Designing a minibinder for a CBS domain surface

How does a small protein hold on to a surface where charged and oily groups lie side by side? Covering hydrophobic groups is generally favorable, but covering a charge strips away its water and usually calls for a polar partner. Our target, a CBS domain-containing protein from unclassified Candidatus Omnitrophota, poses this problem. All structures and outcomes here are computed rather than measured, so real binding may differ.

Target sequence: MVKIKEIMTRNVITVKPDTSVEVIIKILTVRKLTGIPVVDDDNTLLGIVSEKDLLGLLFKHEKLENMKAADYMTRDVESFDIEDSLEHVCTFLLDQAFRRVTVVSEGKLMGIISRTDIIAYIYREYVKKKS

Starting binder, 76 residues: KPLSPEAQRELFAKERRRRDLRRGLFQLKMAIKAAGGGARAEELIRQYNRLKAEFDRFLAEVAAFQRANGIPPPHW

Co-folded model of the target and the binder:
């Protein structure tokens, strides 16, 4: 059975808890991301700052450079272990409103797996069968 | 707002337990499918139902913890 570590995205753009919201918005906008993991110096996953977390900024007057990731991140994160099976993650994504989940090992961020990662894998396996 | 060290540790523990319970439910689901029926499948279904009840109670505890600490549920 295929493990998610074999198909997950490993080079994840992350920020630190003290990273300003200004920097985070630039990253989300320039890189066309809908969210960014927040990790500490030991790569421990602390949370995610998503577009949803930042929508309330429309009603704030504080300078963005004074707002920090730690103050706006969603701290409760749905994650999978690096040794979990692809079938498990796929079942979860079918049953839940998530488009992607983080992948961890002992609390450390190892990657992200998305519906797109899974679809890419399915296509690669289909092509192999036809060849 | 920052979490106390105690609340942070509790959050990490709850995240780990949710992940472990979710894995257990998935493993039982696959075992039920592989059994195909009969007495073995019926025993596995009973185990699944017990674990599912435990998981649902735990999710309620997580929700209460989230509200008490101002932590939104996961999304993304």
């Amino acid at each position: 059975m295929v493990k998610i570590k074999e198909i997950m995205t490993r080079n994840v753009i992350t920020v630190k808890p003290d990273t300003s919201v200004e920097v985070i918005i630039k990253i989300l906008t320039v890189r066309k991301l809908t969210g960014i993991p927040v990790v500490d110096d030991d790569n421990t996953l602390l949370g995610i700052v998503s577009e949803k977390d930042l929508l309330g900024l429309l009603f704030k007057h504080e300078k963005l450079e004074n707002m920090k990731a730690a103050d706006y991140m969603t701290r409760d994160v749905e994650s999978f272990d690096i040794e979990d099976s692809l079938e498990h993650v796929c079942t979860f994504l079918l049953d839940q409103a998530f488009r992607r989940v983080t992948v961890v090992s002992e609390g450390k961020l190892m990657g992200i797996i998305s519906r797109t990662d899974i679809i890419a894998y399915i296509y690669r396996e289909y092509v192999k069968k036809k060849s | 707002k920052p979490l106390s060290p105690e609340a942070q540790r509790e959050l990490f523990a709850k995240e780990r337990r949710r992940r472990d319970l979710r894995r257990g439910l998935f493993q039982l689901k696959m075992a039920i499918k592989a059994a195909g029926g009969g007495a073995r499948a019926e025993e596995l279904i009973r185990q699944y139902n017990r674990l599912k009840a435990e998981f649902d109670r735990f999710l309620a505890e997580v929700a209460a913890f989230q509200r008490a600490n101002g932590i939104p549920p996961p999304h993304w």

The binder's first helix runs along the target from Arg75 to Phe92. Its second helix touches target Asp76, and its tail reaches toward target Ile48 and Ile112. Each round starts from the best design so far.

1. Does changing binder Arg23 to Leu leave predicted binding better or worse than in the starting design? Neither; it looks about equal. This first-helix arginine forms a salt bridge with target Asp84, whereas leucine rests against target His88. One contact may compensate for the other. With no gain, Arg23 stays.

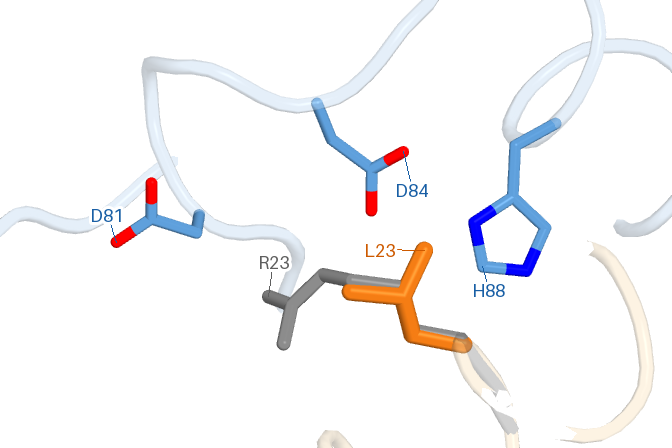
Binder Arg23 (gray) to Leu (orange), with target Asp81, Asp84 and His88 in blue. Each close-up shows one of several predicted models, with close polar atoms joined by dashes; the text counts only contacts that most of the models share.

2. Does a binder with Arg19 to Tyr, Phe26 to Asn and Trp76 to Ser outperform the starting design? No, it is predicted to bind far worse. Originally, Arg19 hydrogen-bonds to target Ser79, Phe26 lies against target Glu87, His88 and Thr91, and Trp76 nestles among target residues including Ile48 and Ile112. The variant cannot be placed reliably and is dropped. Losing two large rings could matter, but no single replacement can be blamed.

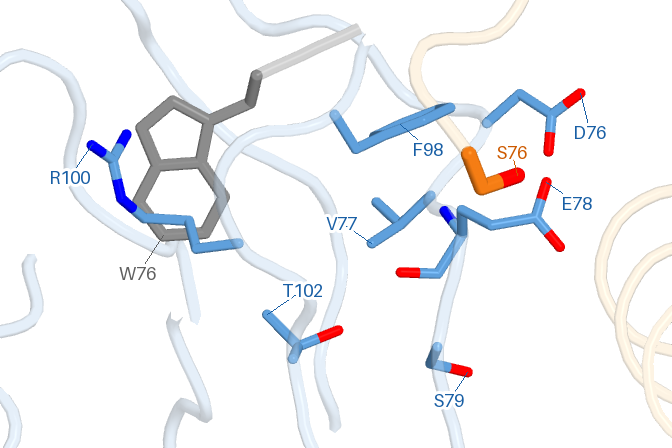
Binder Trp76 to Ser, overlaid on the earlier pose, near target Phe98, Arg100 and Thr102.

3. Is predicted binding worse or better with binder Phe26 to Tyr? Better. The first-helix ring keeps its contact with target His88, though not those with Glu87 and Thr91, and binder His75 gains a hydrogen bond to target Ser50. A ring bearing a hydroxyl may suit this partly polar target helix, although the hydroxyl shows no partner here. Tyr26 is carried forward.

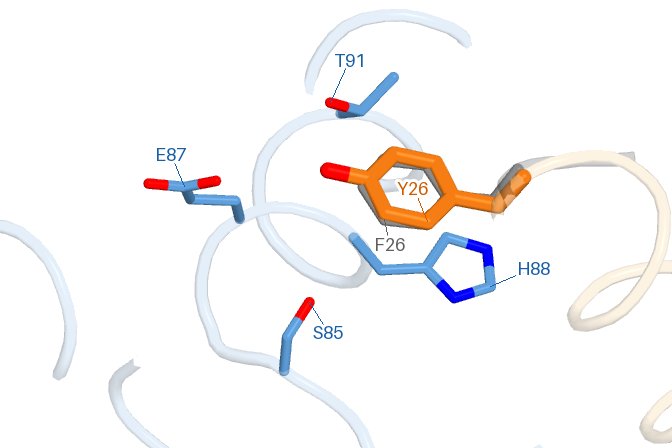
Binder Phe26 to Tyr, beside target Glu87, His88 and Thr91.

4. Do Lys1 to Tyr and Arg23 to Met leave the binder better or worse than the best design so far? Worse, by prediction. Either first residue only grazes target Arg75. Methionine touches target Asp84 without pairing with its charge, and binder Arg19 picks up target Val104. Since leucine gives up the same salt bridge harmlessly in round 1, the contacts leave this decline unexplained. Neither replacement is kept.

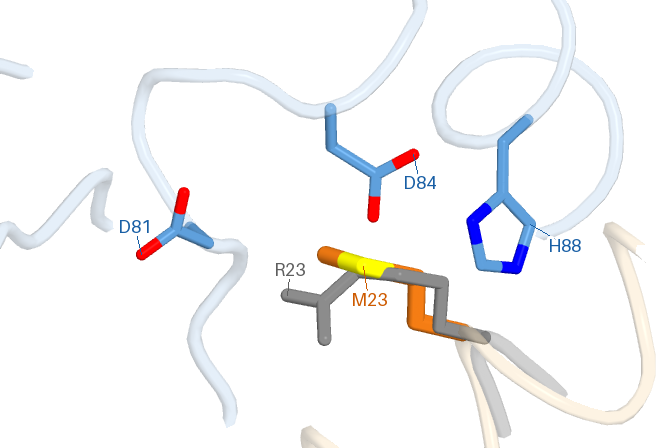
Binder Arg23 to Met, near target Asp81, Asp84 and His88.

5. Is it fair to say that binder Gln8 to Met improves on the best design so far? No, predicted binding is far worse. The first-helix glutamine merely brushes target Arg75, and methionine finds no lasting partner. So small a change in contacts does not account for so large a loss. Gln8 stays.

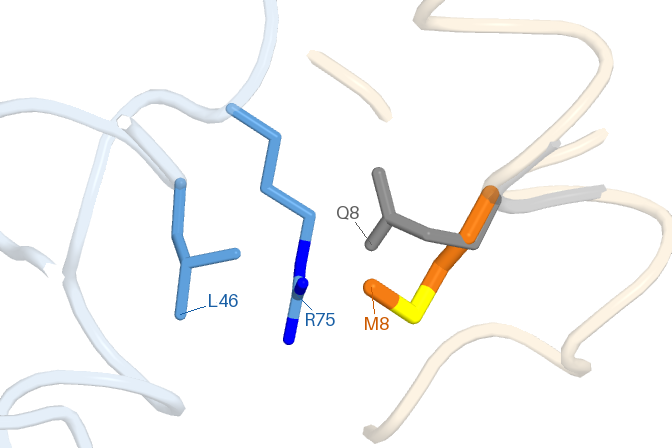
Binder Gln8 to Met, with target Leu46 and Arg75.

6. Should we expect worse or better binding with binder Tyr26 to Asn? Far worse, as modelled. Asparagine still touches target His88, and binder Met30 now meets target Glu87. A small polar amide probably cannot supply the broad packing surface of a ring, even against the same partner. Tyr26 remains.

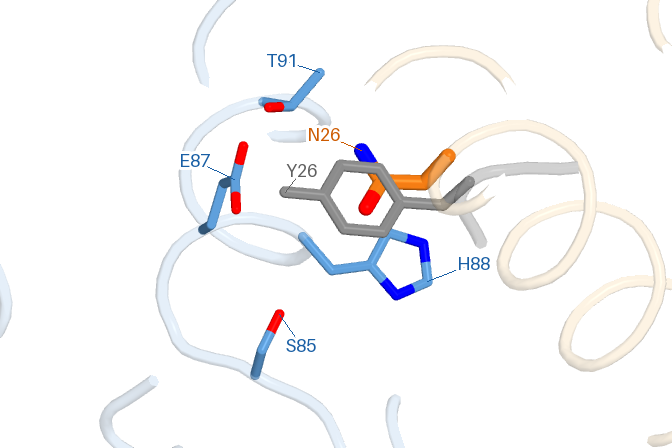
Binder Tyr26 to Asn, beside target Glu87, His88 and Thr91.

7. Does Arg22 to Gln leave the binder holding the target better or worse? It is predicted to do far worse. From the first helix, Arg22 forms a salt bridge with target Glu78, hydrogen-bonds to the backbone of target Ser79, and lies against target Phe80, His88 and Phe92. Shorter and neutral, glutamine is unlikely to do all these jobs, and no dependable bound arrangement emerges. Arg22 stays.

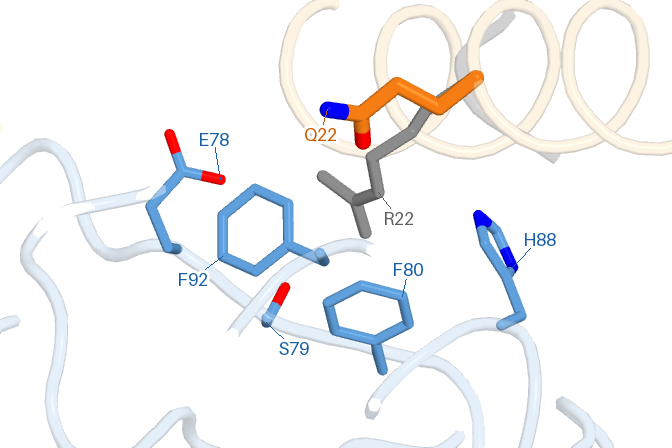
Binder Arg22 to Gln, among target Glu78, Ser79, Phe80, His88 and Phe92.

8. Does a binder with Lys1 to Arg and Leu11 to His outperform the best design so far? No, its predicted binding is worse. Position 1 remains peripheral. His11, in the first helix, keeps leucine's contacts with target Arg75 and Asp76, and both it and binder Gln8 gain hydrogen bonds to Arg75. However, binder Arg18, Arg19 and Pro74 lose packing against target Glu78, Asp81 and Val77, respectively. The new bonds may not repay those losses. Both replacements are dropped.

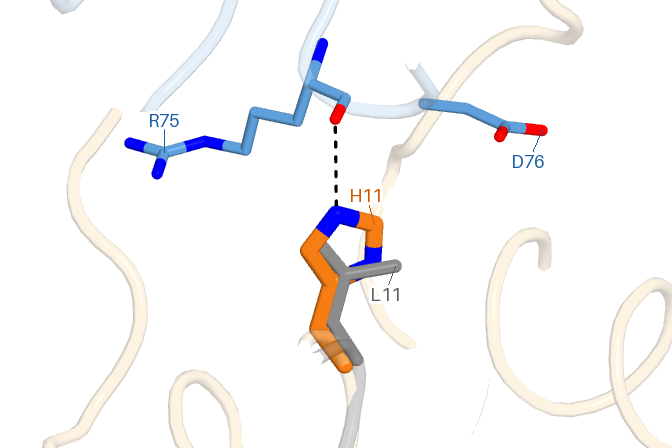
Binder Leu11 to His, next to target Arg75 and Asp76.

9. Is predicted binding worse or better with binder Lys1 to Asn, Leu3 to Phe and Arg22 to Lys? Far worse. Beforehand, Leu3 in the opening loop leans on target Arg75 and Arg22 pairs with target Glu78; afterward, the binder's placement is uncertain. Lysine keeps the charge but lacks arginine's flat, hydrogen-bonding guanidinium group. A need for that group would fit round 7, though the other replacements may contribute. None is kept.

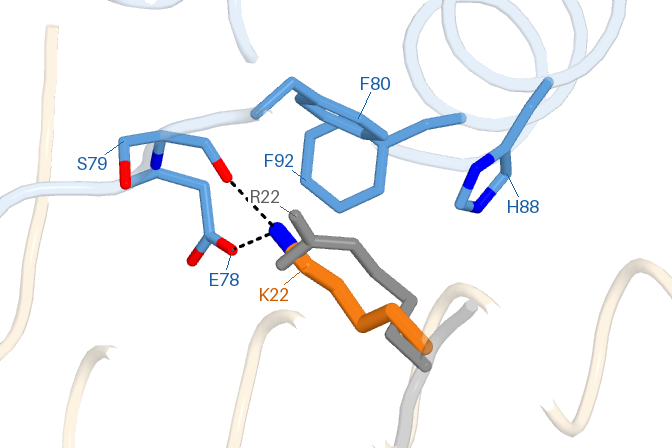
Binder Arg22 to Lys, among target Glu78, Ser79, Phe80, His88 and Phe92.

10. Does Trp76 to Thr leave the binder better or worse off? Neither; predicted binding is about equal. The terminal tryptophan contacts target Gly35, Pro37, Ile48, Arg100 and Ile112, with a backbone hydrogen bond to target Arg99. Threonine instead touches target Phe98, and binder His75 loses its bond to target Ser50. The contacts do not explain this tolerance, but the large ring appears dispensable. Without an improvement, Trp76 stays.

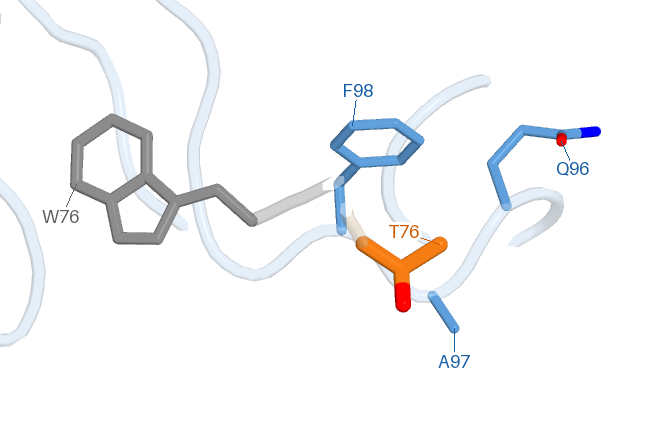
Binder Trp76 to Thr, with the old binder overlaid on the new pose, near target Gln96, Ala97 and Phe98.

11. Can we say that binder Arg19 to Trp beats the best design so far? No, computed binding is far worse. This first-helix arginine hydrogen-bonds to target Ser79 and lies along target Phe80 and Asp81. With tryptophan, no convincing complex forms. A rigid, bulky ring may fit poorly where a flexible, positive side chain lies beside an acidic residue. Arg19 is retained.

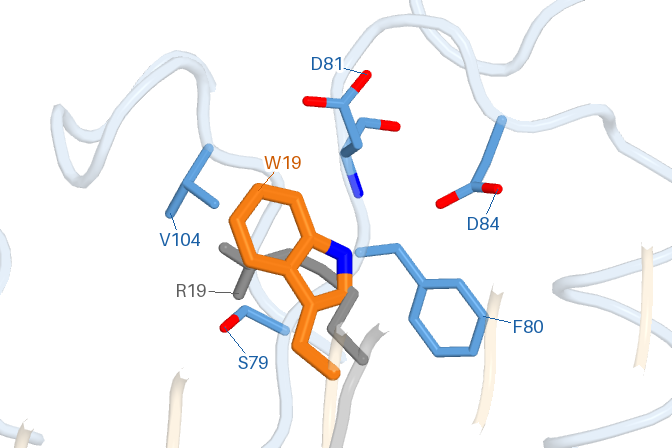
Binder Arg19 to Trp, near target Ser79, Phe80 and Asp81.

12. Is modelled binding worse or better with binder Pro72 to Arg and Trp76 to Phe? Better. Proline in the tail hardly reaches the target, whereas arginine forms a salt bridge with target Asp53 and hydrogen-bonds to target Thr74 and the backbones of target Tyr72 and Met73. Phe76 occupies much the same hydrophobic patch as tryptophan and keeps the backbone bond to target Arg99. The new polar network is a plausible source of the gain, but neither replacement is tested alone. Both are carried forward.

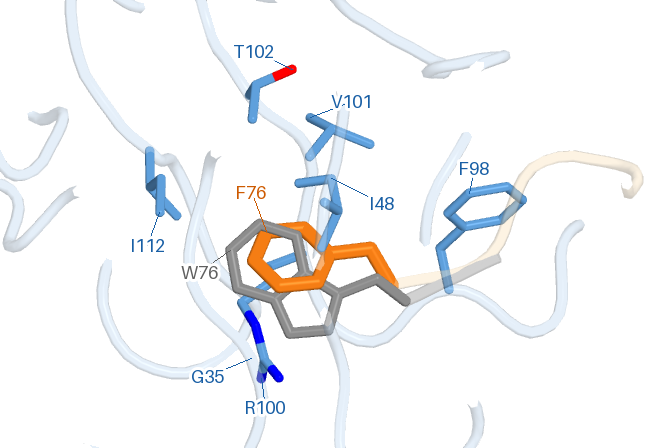
Binder Trp76 to Phe, among target Gly35, Ile48, Arg100, Thr102 and Ile112.

13. Do Arg18 to Gln, Gln66 to Arg and His75 to Leu leave the binder better or worse? Far worse, in the prediction. Before the change, Arg18 in the first helix forms salt bridges with target Asp76 and Glu78, Gln66 in the second hydrogen-bonds to that same aspartate, and His75 in the tail bonds to target Asp53 and Thr74. The variant has no trustworthy position on the target and is discarded. Depriving several acidic groups of partners may be responsible, though the effects cannot be separated.

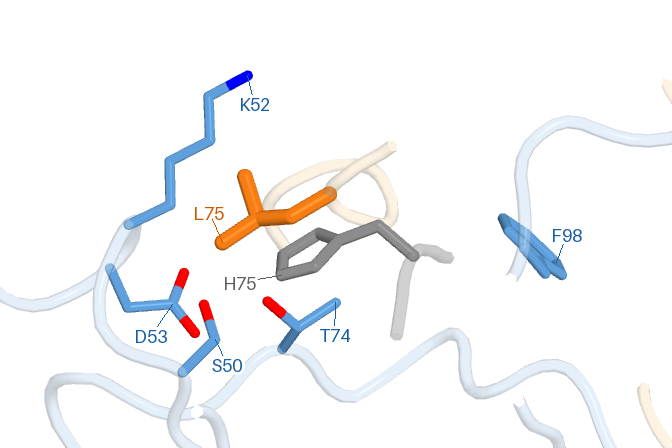
Binder His75 to Leu, near target Ser50, Lys52, Asp53 and Thr74.

14. Does binder Glu15 to Gln outperform the best design so far? Yes, it is predicted to bind better. Glutamate in the first helix holds a negative charge close to target Asp76. Glutamine is similar in size but neutral, and it hydrogen-bonds to that aspartate and to the backbone of target Arg75, in place of a bond to the backbone of target Val77. Relief of repulsion is the likely benefit. Gln15 is carried forward.

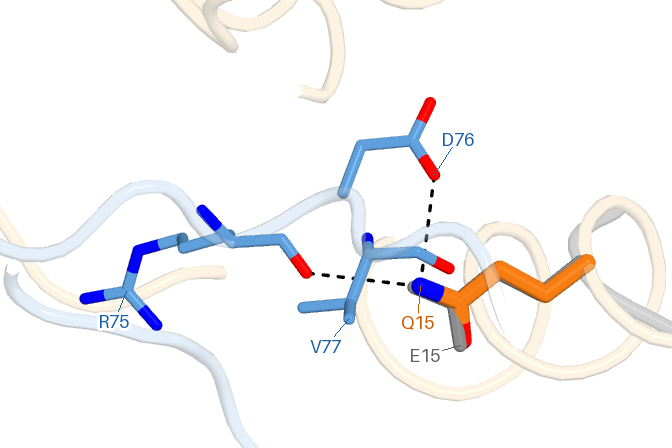
Binder Glu15 to Gln, beside target Arg75, Asp76 and Val77.

15. Is predicted binding worse or better with binder Lys1 to Arg, Tyr26 to Met and Gln66 to Glu? Worse. Position 1 still only skims the target. Met26 keeps target His88 and trades Glu87 for Thr91, while Glu66 swaps a hydrogen bond to target Asp76 for a like charge beside it. Binder Ile71 also loses touch with that aspartate, and binder His75 loses its bond to target Asp53. Repulsion and the missing ring could both contribute. None of these is kept.

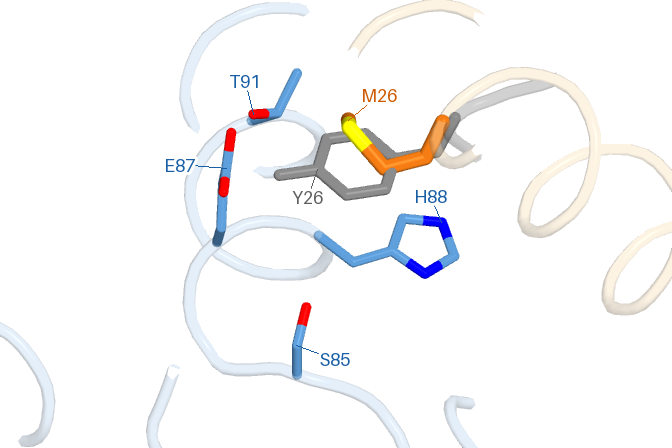
Binder Tyr26 to Met, beside target Glu87, His88 and Thr91.

16. Do Asn49 to Asp, Gln66 to Arg and Ile71 to Val leave the binder's predicted grip better or worse? Better. Position 49, in the second helix, has no persistent target contact either way. Arg66 forms a salt bridge with target Asp76, although binder Gln15 loses its bond there, and Val71 in the tail touches target Arg75 as well as Asp76. Charge pairing plausibly helps, but Arg66 is never tested alone and does not rescue the variant in round 13. All three are carried forward.

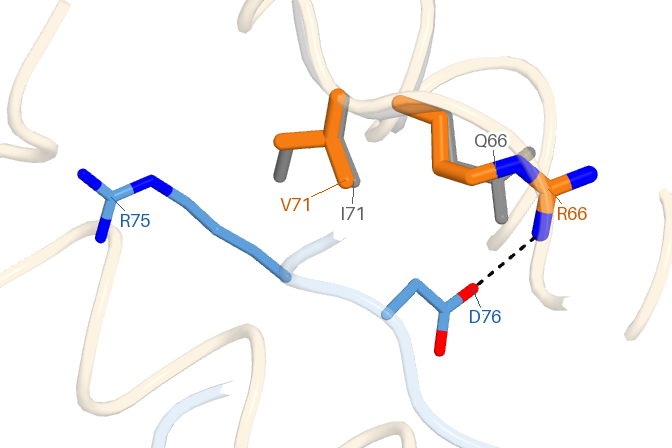
Binder Ile71 to Val and Gln66 to Arg, with target Arg75 and Asp76.

17. Does a binder with Gln15 to Met and Arg18 to Phe improve on the best design so far? No, it is expected to bind far worse. Gln15 hydrogen-bonds to the backbone of target Arg75, while Arg18 pairs with target Asp76 and Glu78 and bonds to the backbone of target Val77. The variant cannot be positioned with confidence, perhaps because hydrophobic side chains leave these polar groups unsatisfied. Both replacements are dropped.

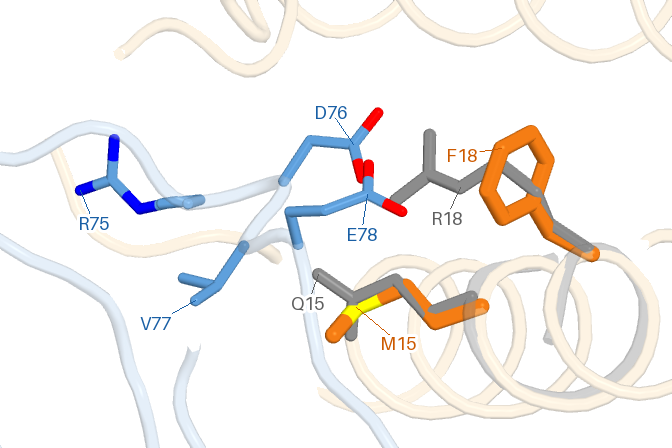
Binder Gln15 to Met and Arg18 to Phe, near target Arg75, Asp76, Val77 and Glu78.

The best design overall comes from round 16 and carries Gln15, Tyr26, Asp49, Arg66, Val71, Arg72 and Phe76. It is predicted to bind far better than the start, with a confidently modelled interface.

Final sequence: KPLSPEAQRELFAKQRRRRDLRRGLYQLKMAIKAAGGGARAEELIRQYDRLKAEFDRFLAEVAAFRRANGVRPPHF

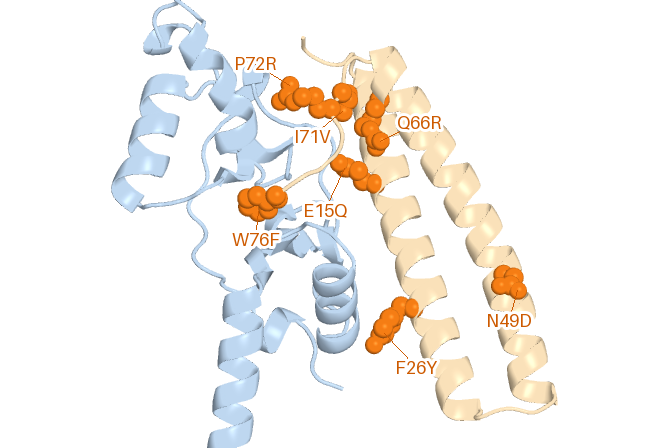
The final complex, with the target pale blue, the binder pale orange and side chains that differ from the start as orange spheres.

What does this target want from a binder? The predictions favor arginines facing its acidic groups: binder Arg18 at target Asp76 and Glu78, Arg22 at target Glu78 and the neighboring rings, and Arg19 along target Phe80 and Asp81. Single replacements support Arg19 and Arg22. Evidence for Arg18, for Arg66 at target Asp76 and for Arg72 at target Asp53 comes from combined changes.

Around these, the predictions favor a neutral amide at binder position 15, glutamine at 8, and an aromatic ring, preferably tyrosine, at 26 against target His88. The best design also keeps hydrophobic packing at 11 and 71 and a hydrogen-bonding histidine at 75. Binder positions 23 and 76 are more forgiving, accepting leucine and threonine respectively.

The predictions argue against negative charge near target Asp76, against trading the central arginines for shorter or aromatic side chains, and against a small polar residue at binder position 26.